# Designing a minibinder against a Streptococcus DUF4176 domain-containing protein

The target is a DUF4176 domain-containing protein from Streptococcus, and the site poses a mixed chemical problem. Its strand E63–F67 offers backbone groups that can hydrogen-bond with a binder strand, but it also carries charge at E63 and R64. Around it lie greasy residues (L5, P6, V68, V71, F75) and polar or charged ones (Q3, K59, D72, Q76). A binder has to cover the first kind without stranding its own polar groups, and satisfy the second without giving up too much contact.

Target sequence: MKQQLPIGSVVMVKGSSQPLMIVSQFPVTTLDGQTGYFDFGAVILPSGLTGKELIFFNKEDIERLVFVGYVDVTFQDLLQRYDELIADIPYPRLTVPERAGAADEA

The binder is a 73-residue minibinder.

Starting design: MSEEEEYEEFVARVEAVLARHSRSPRDRPRLLFAFELGDSGFVAVFLDRRGVTHTVRERSAEEVERRIDEILR

Predicted structure:
Amino acid sequence: MKQQLPIGSVVMVKGSSQPLMIVSQFPVTTLDGQTGYFDFGAVILPSGLTGKELIFFNKEDIERLVFVGYVDVTFQDLLQRYDELIADIPYPRLTVPERAGAADEA
Amino acid sequence: MSEEEEYEEFVARVEAVLARHSRSPRDRPRLLFAFELGDSGFVAVFLDRRGVTHTVRERSAEEVERRIDEILR
């Protein structure tokens, strides 16, 4: 399944009660000293971006789609180029499995 | 049926209804985005021939098709 969502989409992720609005596609970040990418970067609603931090997660972390964001031809172009864009990212894909209550990921 | 096969069948169904409302290959409604996720259902976003964007979200692919057909008649 093509699983990229448009900017402005609102989702509920597993293990969280706060809705998240997607504001970034394929963000690169550093987590625990490892540089990599996630599918999405998001802000917590209703306050949105209140500082400098995003919440990062992947499509498999999504429990429910609340609202479909902004779609136009530029987003369609991103979807058409999805595999190319991912192949060009020179970092591994990161994951966040402990959001579901996992205590330790050694 | 796998989720990938279900998604591909959904996309094909949406493309078919959009094609039924075309005047020509250059003058047709255009699928911009499609999505399926379990209990969240099926989503299609398409651009009609006047350049207006429509979002349709239903519990089944058949309902999405029916709704698109109604929008474009």
């Amino acid at each position: 399944m093509k699983q990229q969502l448009p900017i402005g989409s609102v989702v509920m992720v597993k293990g969280s009660s706060q809705p998240l609005m997607i504001v970034s596609q394929f963000p690169v970040t550093t987590l625990d000293g490892q540089t990599g990418y996630f599918d999405f970067g998001a802000v917590i609603l209703p306050s949105g971006l209140t500082g400098k931090e995003l919440i990062f997660f992947n499509k498999e972390d999504i429990e429910r789609l609340v609202f479909v964001g902004y779609v136009d031809v530029t987003f369609q172009d991103l979807l058409q180029r999805y595999d190319e864009l991912i192949a060009d990212i020179p970092y591994p894909r990161l994951t966040v499995p402990e959001r579901a209550g996992a205590a330790d990921e050694a | 049926m796998s989720e990938e096969e279900e998604y591909e069948e959904f996309v094909a169904r949406v493309e078919a209804v959009l094609a039924r409302h075309s005047r020509s290959p250059r003058d047709r409604p255009r699928l911009l985005f499609a999505f399926e996720l379990g209990d969240s259902g099926f989503v299609a976003v398409f651009l009609d021939r006047r350049g207006v964007t429509h979002t349709v979200r239903e519990r089944s692919a058949e309902e999405v098709e029916r709704r698109i057909d109604e929008i474009l008649r």

In the starting model, the binder's first strand supplies L32, F33, F35 and L37, which lie against the target's loops and strand. S40 and R57 both hydrogen-bond through their side chains to the backbone of target L65, while V43 and V45 cover V68 and V71. Everything here, structures and outcomes alike, is a computed prediction; no binding has been measured.

Each step edits the best design so far, and an edit is carried forward only if the new design is predicted to beat it.

## Step 1: E36D/S40A

Flag on E36D/S40A: a possible affinity loss, by prediction, so the best design so far stays as it is. Binder E36, on the first strand, has no lasting contact with the target. S40, on the second, hydrogen-bonds to the backbone of L65 and rests against that leucine. The edited complex is not modelled with confidence, so its new contacts cannot be read. Alanine has no hydroxyl, so the side-chain hydrogen bond must go, but this pair cannot show whether that loss or the shorter acid at 36 matters more.

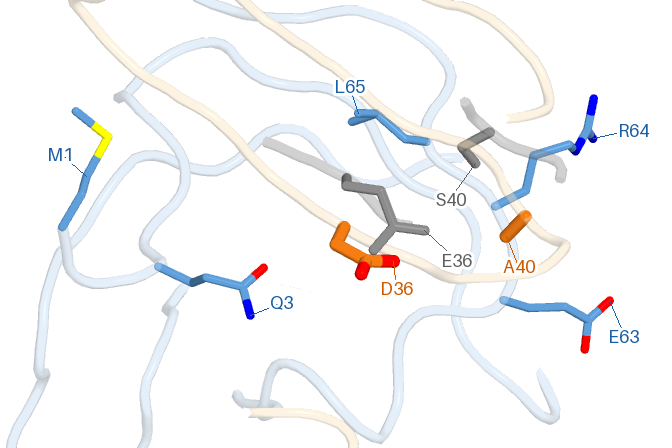
Close-up of S40A and E36D, old side chains gray and new ones orange, with target residues M1, Q3, E63, R64 and L65 in blue. In every panel, a dashed line is a polar contact in that particular model; the discussion ignores those that don't recur across predictions.

## Step 2: L32R/F33Y

Think of L32R/F33Y as a predicted downgrade to binding; neither edit is kept. L32 sits on the first strand against target V71, D72 and Q76, and its neighbor F33 covers L5, P6, V71 and F75. With both changed, the model no longer settles on a reliable complex. Arginine could in principle suit D72, but a charged side chain is probably a poor replacement for leucine beside V71. Tyrosine stays aromatic and adds a hydroxyl, a milder change, though the pair does not separate the two effects.

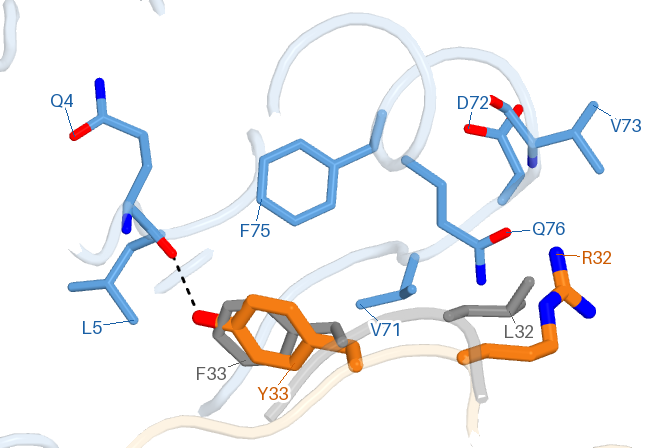
Close-up of F33Y and L32R, with target residues Q4, L5, V71, D72, V73, F75 and Q76.

## Step 3: S40M/V45N

The model says S40M/V45N weakens the interface with the target, and the best design so far is unchanged. Both residues are on the second strand: S40 at L65, with its side-chain hydrogen bond to the backbone there, and V45 against V71. No dependable pose emerges for the edited pair. Methionine cannot replace serine's hydrogen bond, and asparagine puts a polar amide where valine met a greasy partner. That second mismatch is a plausible cause, but only an inference.

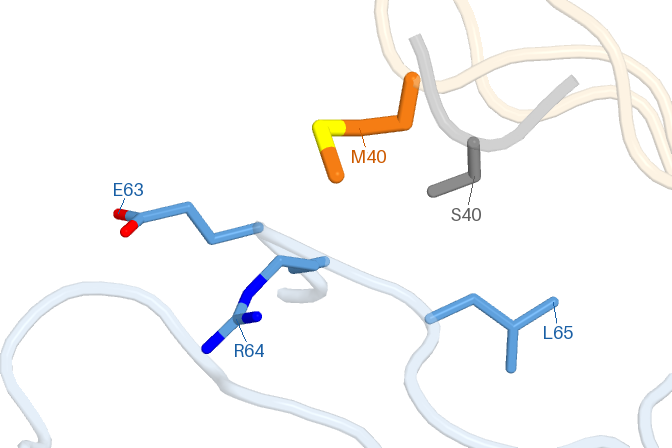
Close-up of S40M, with target residues E63, R64 and L65.

## Step 4: F35M/R57Q

It would seem that F35M/R57Q leaves predicted affinity for the target much lower, so both edits are dropped. F35, in the middle of the first strand, covers Q3, L5 and L65. R57, on the third strand, reaches the backbone of L65 with a side-chain hydrogen bond. The edited complex cannot be placed with confidence. Methionine is greasy but not aromatic, so losing the flat ring at 35 may be part of the cost; glutamine's loss of positive charge at 57 may be another.

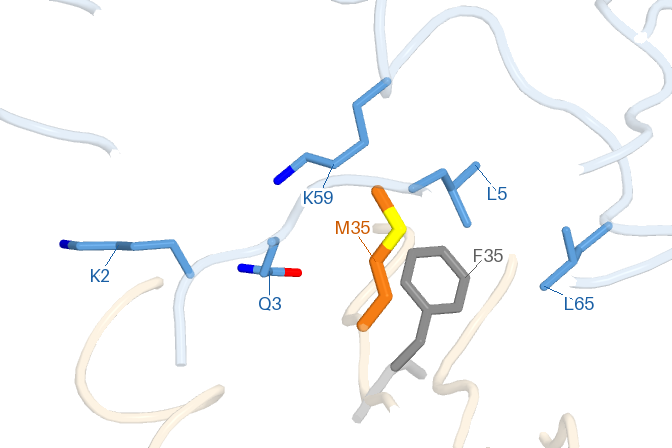
Close-up of F35M, with target residues K2, Q3, L5, K59 and L65.

## Step 5: S40A/R57I

Flag on S40A/R57I: a possible affinity gain, and a large one by prediction. This pair becomes the best design so far. Both starting residues hydrogen-bonded to the backbone of L65 through their side chains, and both of those bonds disappear. A40 now touches I62 and pairs with L65 backbone to backbone, while I57 covers L65, F67 and V68. Nearby, F33 gains V68 and F35 gains Q4, though R30 and L31 lose their hydrogen bonds to Q76.

Isoleucine's greasy side chain probably suits this stretch better than arginine's charge. S40A was also part of the losing pair in step 1, so it cannot be assumed to help by itself.

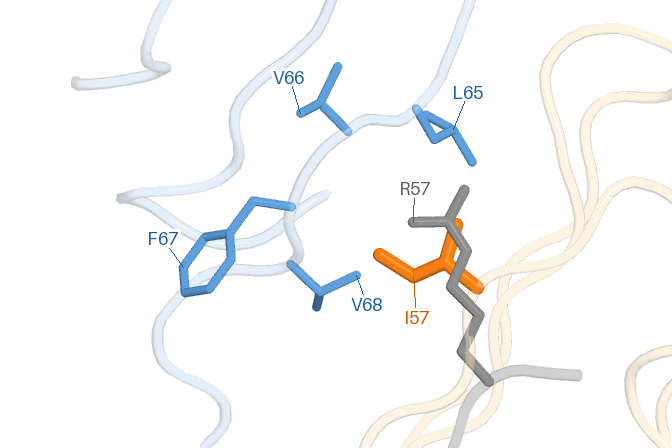
Close-up of R57I, with target residues L65, V66, F67 and V68.

## Step 6: F35W/T55K

Think of F35W/T55K as a neutral edit for predicted binding; with no gain, it is not carried forward. W35 keeps Q3, L5 and L65 but gives up F35's contacts with Q4 and K59. T55, on the third strand, rests on V68; K55 stays there and adds side-chain hydrogen bonds to the backbone of V68 and G69. V43 and V45 pick up contacts, while L37 loses I62. These gains and losses may roughly cancel.

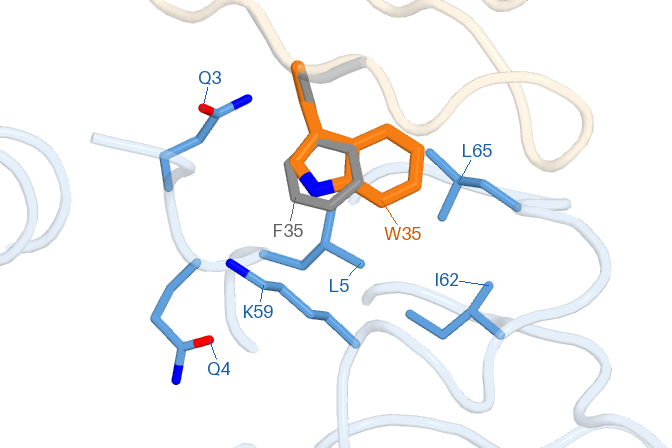
Close-up of F35W, with target residues Q3, Q4, L5, K59, I62 and L65.

## Step 7: G41E/R59F

The model says G41E/R59F greatly weakens the interface with the target, so neither edit stays. G41 only grazes L65, whereas E41 covers it and hydrogen-bonds to its backbone. R59 lies against target R64, like charge near like charge, and F59 has no lasting contact. Removing that repulsion might look favorable, yet the prediction falls sharply. A40 loses its backbone pairing with L65, F35 loses L65 and I57 loses F67. The new glutamate contact apparently does not make up for this wider disturbance.

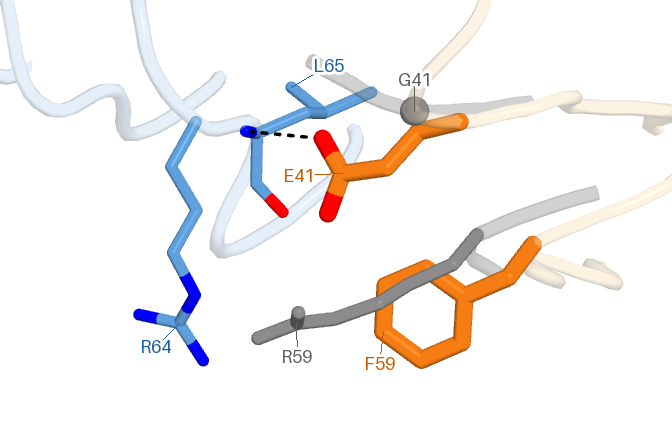
Close-up of G41E and R59F, with target residues R64 and L65.

## Step 8: A40S/L47Q

It would seem that A40S/L47Q leaves predicted affinity for the target far lower; the best design so far keeps A40 and L47. S40 gains side-chain hydrogen bonds to the backbone of I62 and E63 and keeps its backbone pairing with L65, but no longer rests on I62. L47 has no steady contact with the target, and neither does Q47. The contacts alone do not account for so large a drop. Exchanging a greasy leucine for a polar glutamine may instead disturb the binder itself.

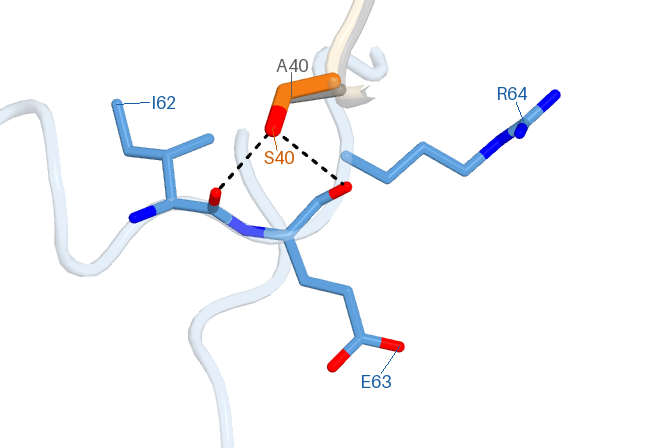
Close-up of A40S, with target residues I62, E63 and R64.

## Step 9: E36L/A40V

Flag on E36L/A40V: a possible affinity loss, as computed, and the best design so far stands. At 36 the backbone hydrogen bond to Q3 survives the change from acid to leucine, since it does not depend on the side chain. V40 touches more than alanine did, reaching I62, E63, R64 and L65, and V45 gains V71. Against that, F35 loses K59 and L65. The bulkier valine may be buying its contacts at the expense of the neighboring strand, though E36L could also contribute.

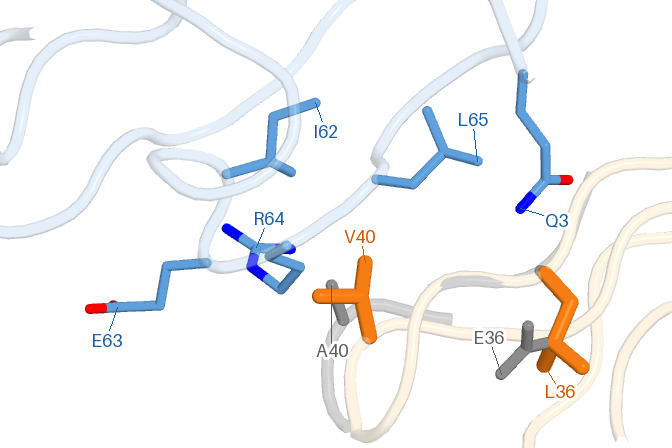
Close-up of A40V and E36L, with target residues Q3, I62, E63, R64 and L65.

## Step 10: A40S/V45A

Think of A40S/V45A as a large predicted downgrade to binding; both edits are discarded. A40 rests on I62 and pairs with the backbone of L65, while V45 makes only light contact with V68. The edited complex has no trustworthy pose, so its contacts cannot be compared. Serine at 40 now appears in two sharply losing pairs with different partners, which makes it suspect without proving it guilty. Alanine at 45 also offers less greasy surface than valine.

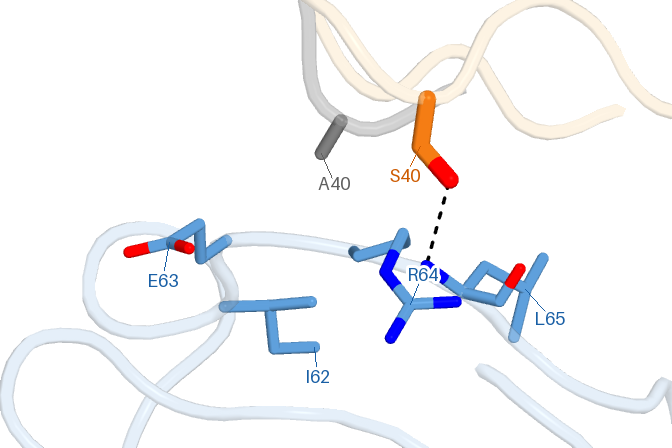
Close-up of A40S, with target residues I62, E63, R64 and L65.

## Step 11: E4Y/F33Y

The model says E4Y/F33Y leaves the interface with the target intact, with predicted binding about the same; the pair is not kept. Position 4, on the first helix, has no steady target contact before or after. Y33 gives up L5 and V68 but keeps P6, V71, F75 and L79, and its side chain hydrogen-bonds to the backbone of Q4. That polar gain may offset the lost greasy contact. Since F33Y is tolerated here, L32R looks the likelier problem in step 2, although the background has changed.

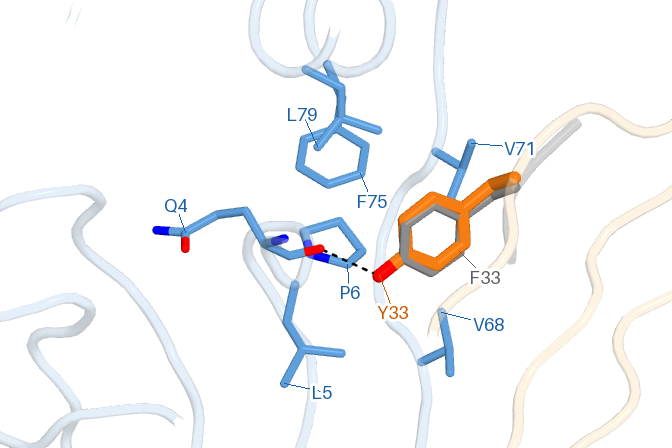
Close-up of F33Y, with target residues Q4, L5, P6, V68, V71, F75 and L79.

## Step 12: F35W/V43A

It would seem that F35W/V43A leaves predicted affinity for the target higher, and the pair is carried forward. W35 keeps Q3, L5 and L65, gains I62, and gives up Q4 and K59. V43, which rested on V68, becomes an alanine that only brushes L65 and V68, and L37 loses I62. Tryptophan's larger aromatic surface may help at this mixed patch. Yet F35W was merely neutral alongside T55K, so the gain may depend on V43A or on the combination.

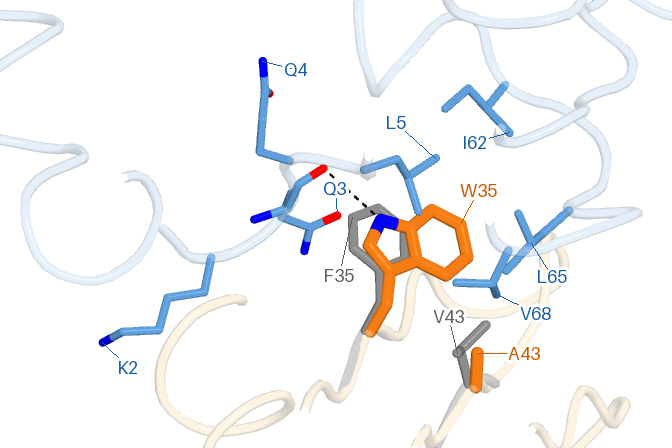
Close-up of F35W and V43A, with target residues K2, Q3, Q4, L5, I62, L65 and V68.

## Step 13: F33G/T55K

Flag on F33G/T55K: a possible affinity gain, by prediction, and the pair joins the best design so far. F33 covered L5, P6, V68, V71, F75 and L79; G33 has no side chain and only skims M1, F75 and Q76. K55 gives up its hold on V68 but hydrogen-bonds through its side chain to the backbone of V68 and G69. L32 gains V71, D72 and V73, while W35 loses I62 and L65. Lysine's new polar contacts may help, but the contacts do not explain why losing a large aromatic is affordable.

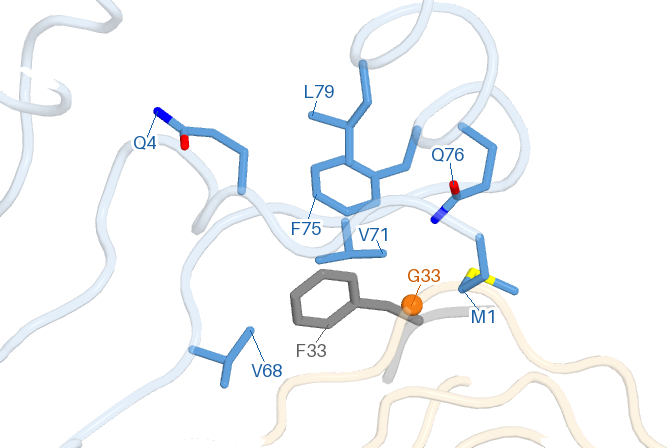
Close-up of F33G, with target residues M1, Q4, V68, V71, F75, Q76 and L79.

## Step 14: A43W/I57L

Think of A43W/I57L as a large predicted downgrade to binding; A43 and I57 remain. A43 touches L65 and V68 only lightly, and I57 covers L65, F67 and V68. With the edits in place, the complex is no longer predicted reliably. Tryptophan is far larger than alanine, so crowding at 43 is a reasonable suspicion. Leucine is as greasy as isoleucine but differently shaped, and its share of the loss is unknown.

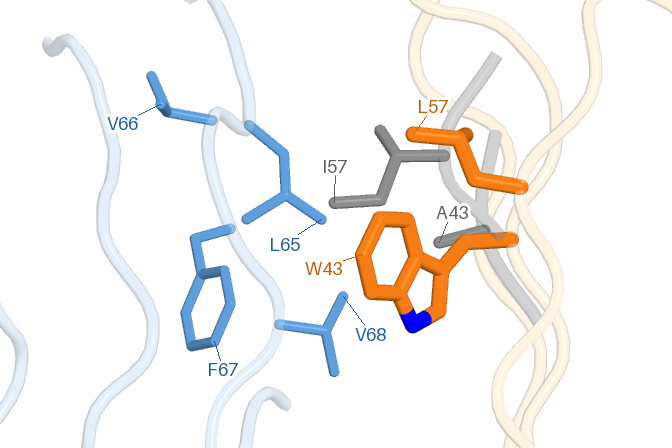
Close-up of I57L and A43W, with target residues L65, V66, F67 and V68.

## Step 15: L31H/L37F

The model says L31H/L37F weakens the interface with the target, and the best design so far is retained. L31 rests on M1, a contact that H31 loses. L37 sits on K59 and L65; F37 keeps K59, drops L65, and picks up Q3 and L5. W35 also loses its side-chain hydrogen bond to the backbone of Q3. Histidine is more polar than leucine and probably a weaker partner for methionine, but the phenylalanine may be just as responsible.

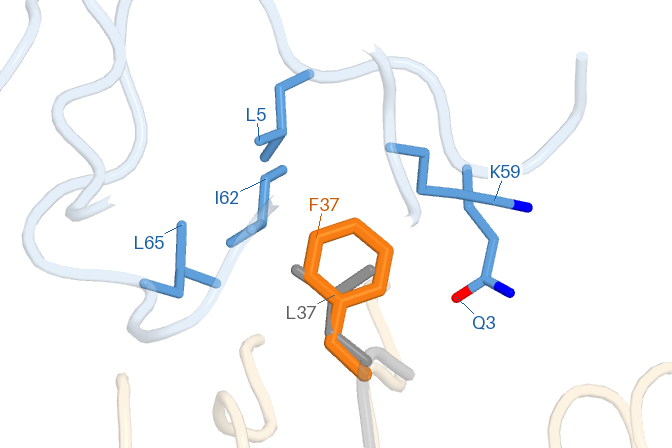
Close-up of L37F, with target residues Q3, L5, K59, I62 and L65.

## Step 16: E36S/I57T

It would seem that E36S/I57T leaves predicted affinity for the target where it was, so the edits are not adopted. S36 keeps the backbone hydrogen bond to Q3, as L36 did earlier. T57 still touches L65 but loses F67 and V68, and L37 loses K59. Threonine is smaller and more polar than isoleucine, so a penalty might be expected. The contacts do not show what compensates for it.

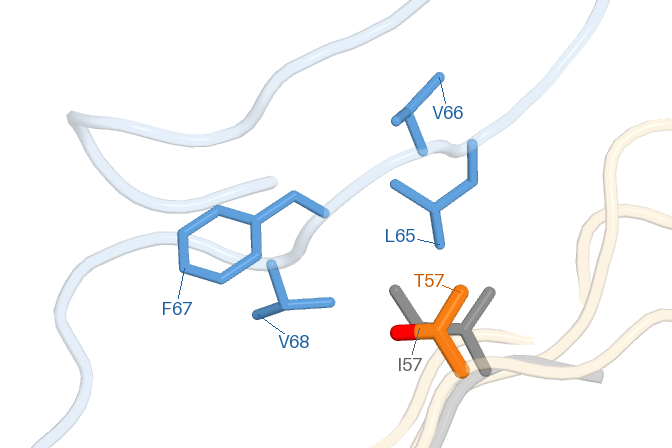
Close-up of I57T, with target residues L65, V66, F67 and V68.

## Step 17: W35I/A40D

Flag on W35I/A40D: a possible affinity loss, and a large one by prediction; neither edit is kept. W35 hydrogen-bonds through its side chain to the backbone of Q3 and Q4 and covers Q3, L5, P6, V68 and F75. A40 touches I62, E63 and R64 while pairing with the backbone of L65. No reliable complex is predicted after the change. Isoleucine lacks both the aromatic ring and the polar group of tryptophan, and aspartate brings negative charge close to E63. Either could be costly.

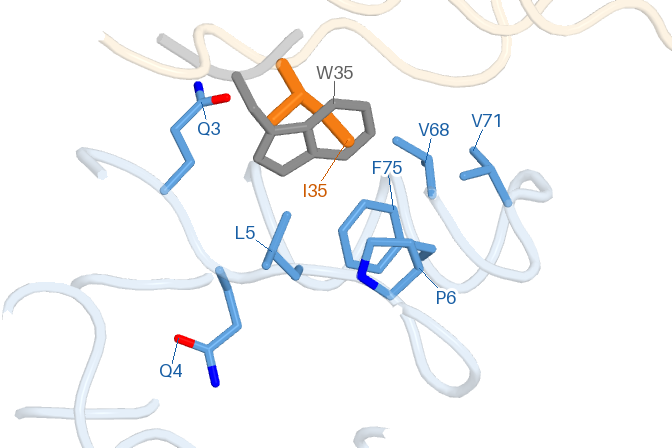
Close-up of W35I, with target residues Q3, Q4, L5, P6, V68, V71 and F75.

## The final design

The best design overall is the one reached in step 13. It differs from the start by F33G/F35W/S40A/V43A/T55K/R57I and is predicted to bind far better, with a confidently modelled interface.

Final design: MSEEEEYEEFVARVEAVLARHSRSPRDRPRLLGAWELGDAGFAAVFLDRRGVTHKVIERSAEEVERRIDEILR

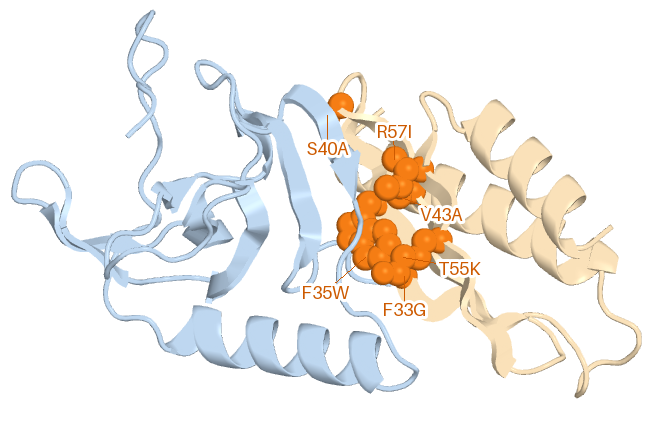
The whole final complex, target pale blue and binder pale orange, with the side chains that differ from the start shown as orange spheres.

## What this target wants from a binder

The predictions favor a large aromatic at binder position 35, where tryptophan meets the loop around Q3–P6 along with V68 and F75. Methionine and isoleucine both appear in sharply losing pairs there. At 40 they favor alanine, small enough to sit by I62, E63 and R64 while its backbone pairs with L65. Serine, valine and aspartate all accompany losses when they replace it, though always with a second edit.

Position 57 favors a greasy side chain over L65, F67 and V68. Isoleucine is the best supported and threonine seems tolerable, while leucine was tried only beside a bulky tryptophan at 43. Lysine at 55 can reach the backbone of V68 and G69, but its benefit was never isolated. Nor was that of glycine at 33, which shows only that a large aromatic there is not essential.

Elsewhere, the supporting contacts are greasy: L31 on M1, L32 by V71 and V73, L37 by L65, and V45 on V68 and V71. Position 36 contributes through its backbone, so its side chain matters less to that contact. The predictions advise against placing charge or extra polarity on these greasy contacts, adding bulk at 40 or 43, and trading the strand pairing at L65 for a new side-chain hydrogen bond. Because edits were made in pairs, these remain preferences to test one at a time.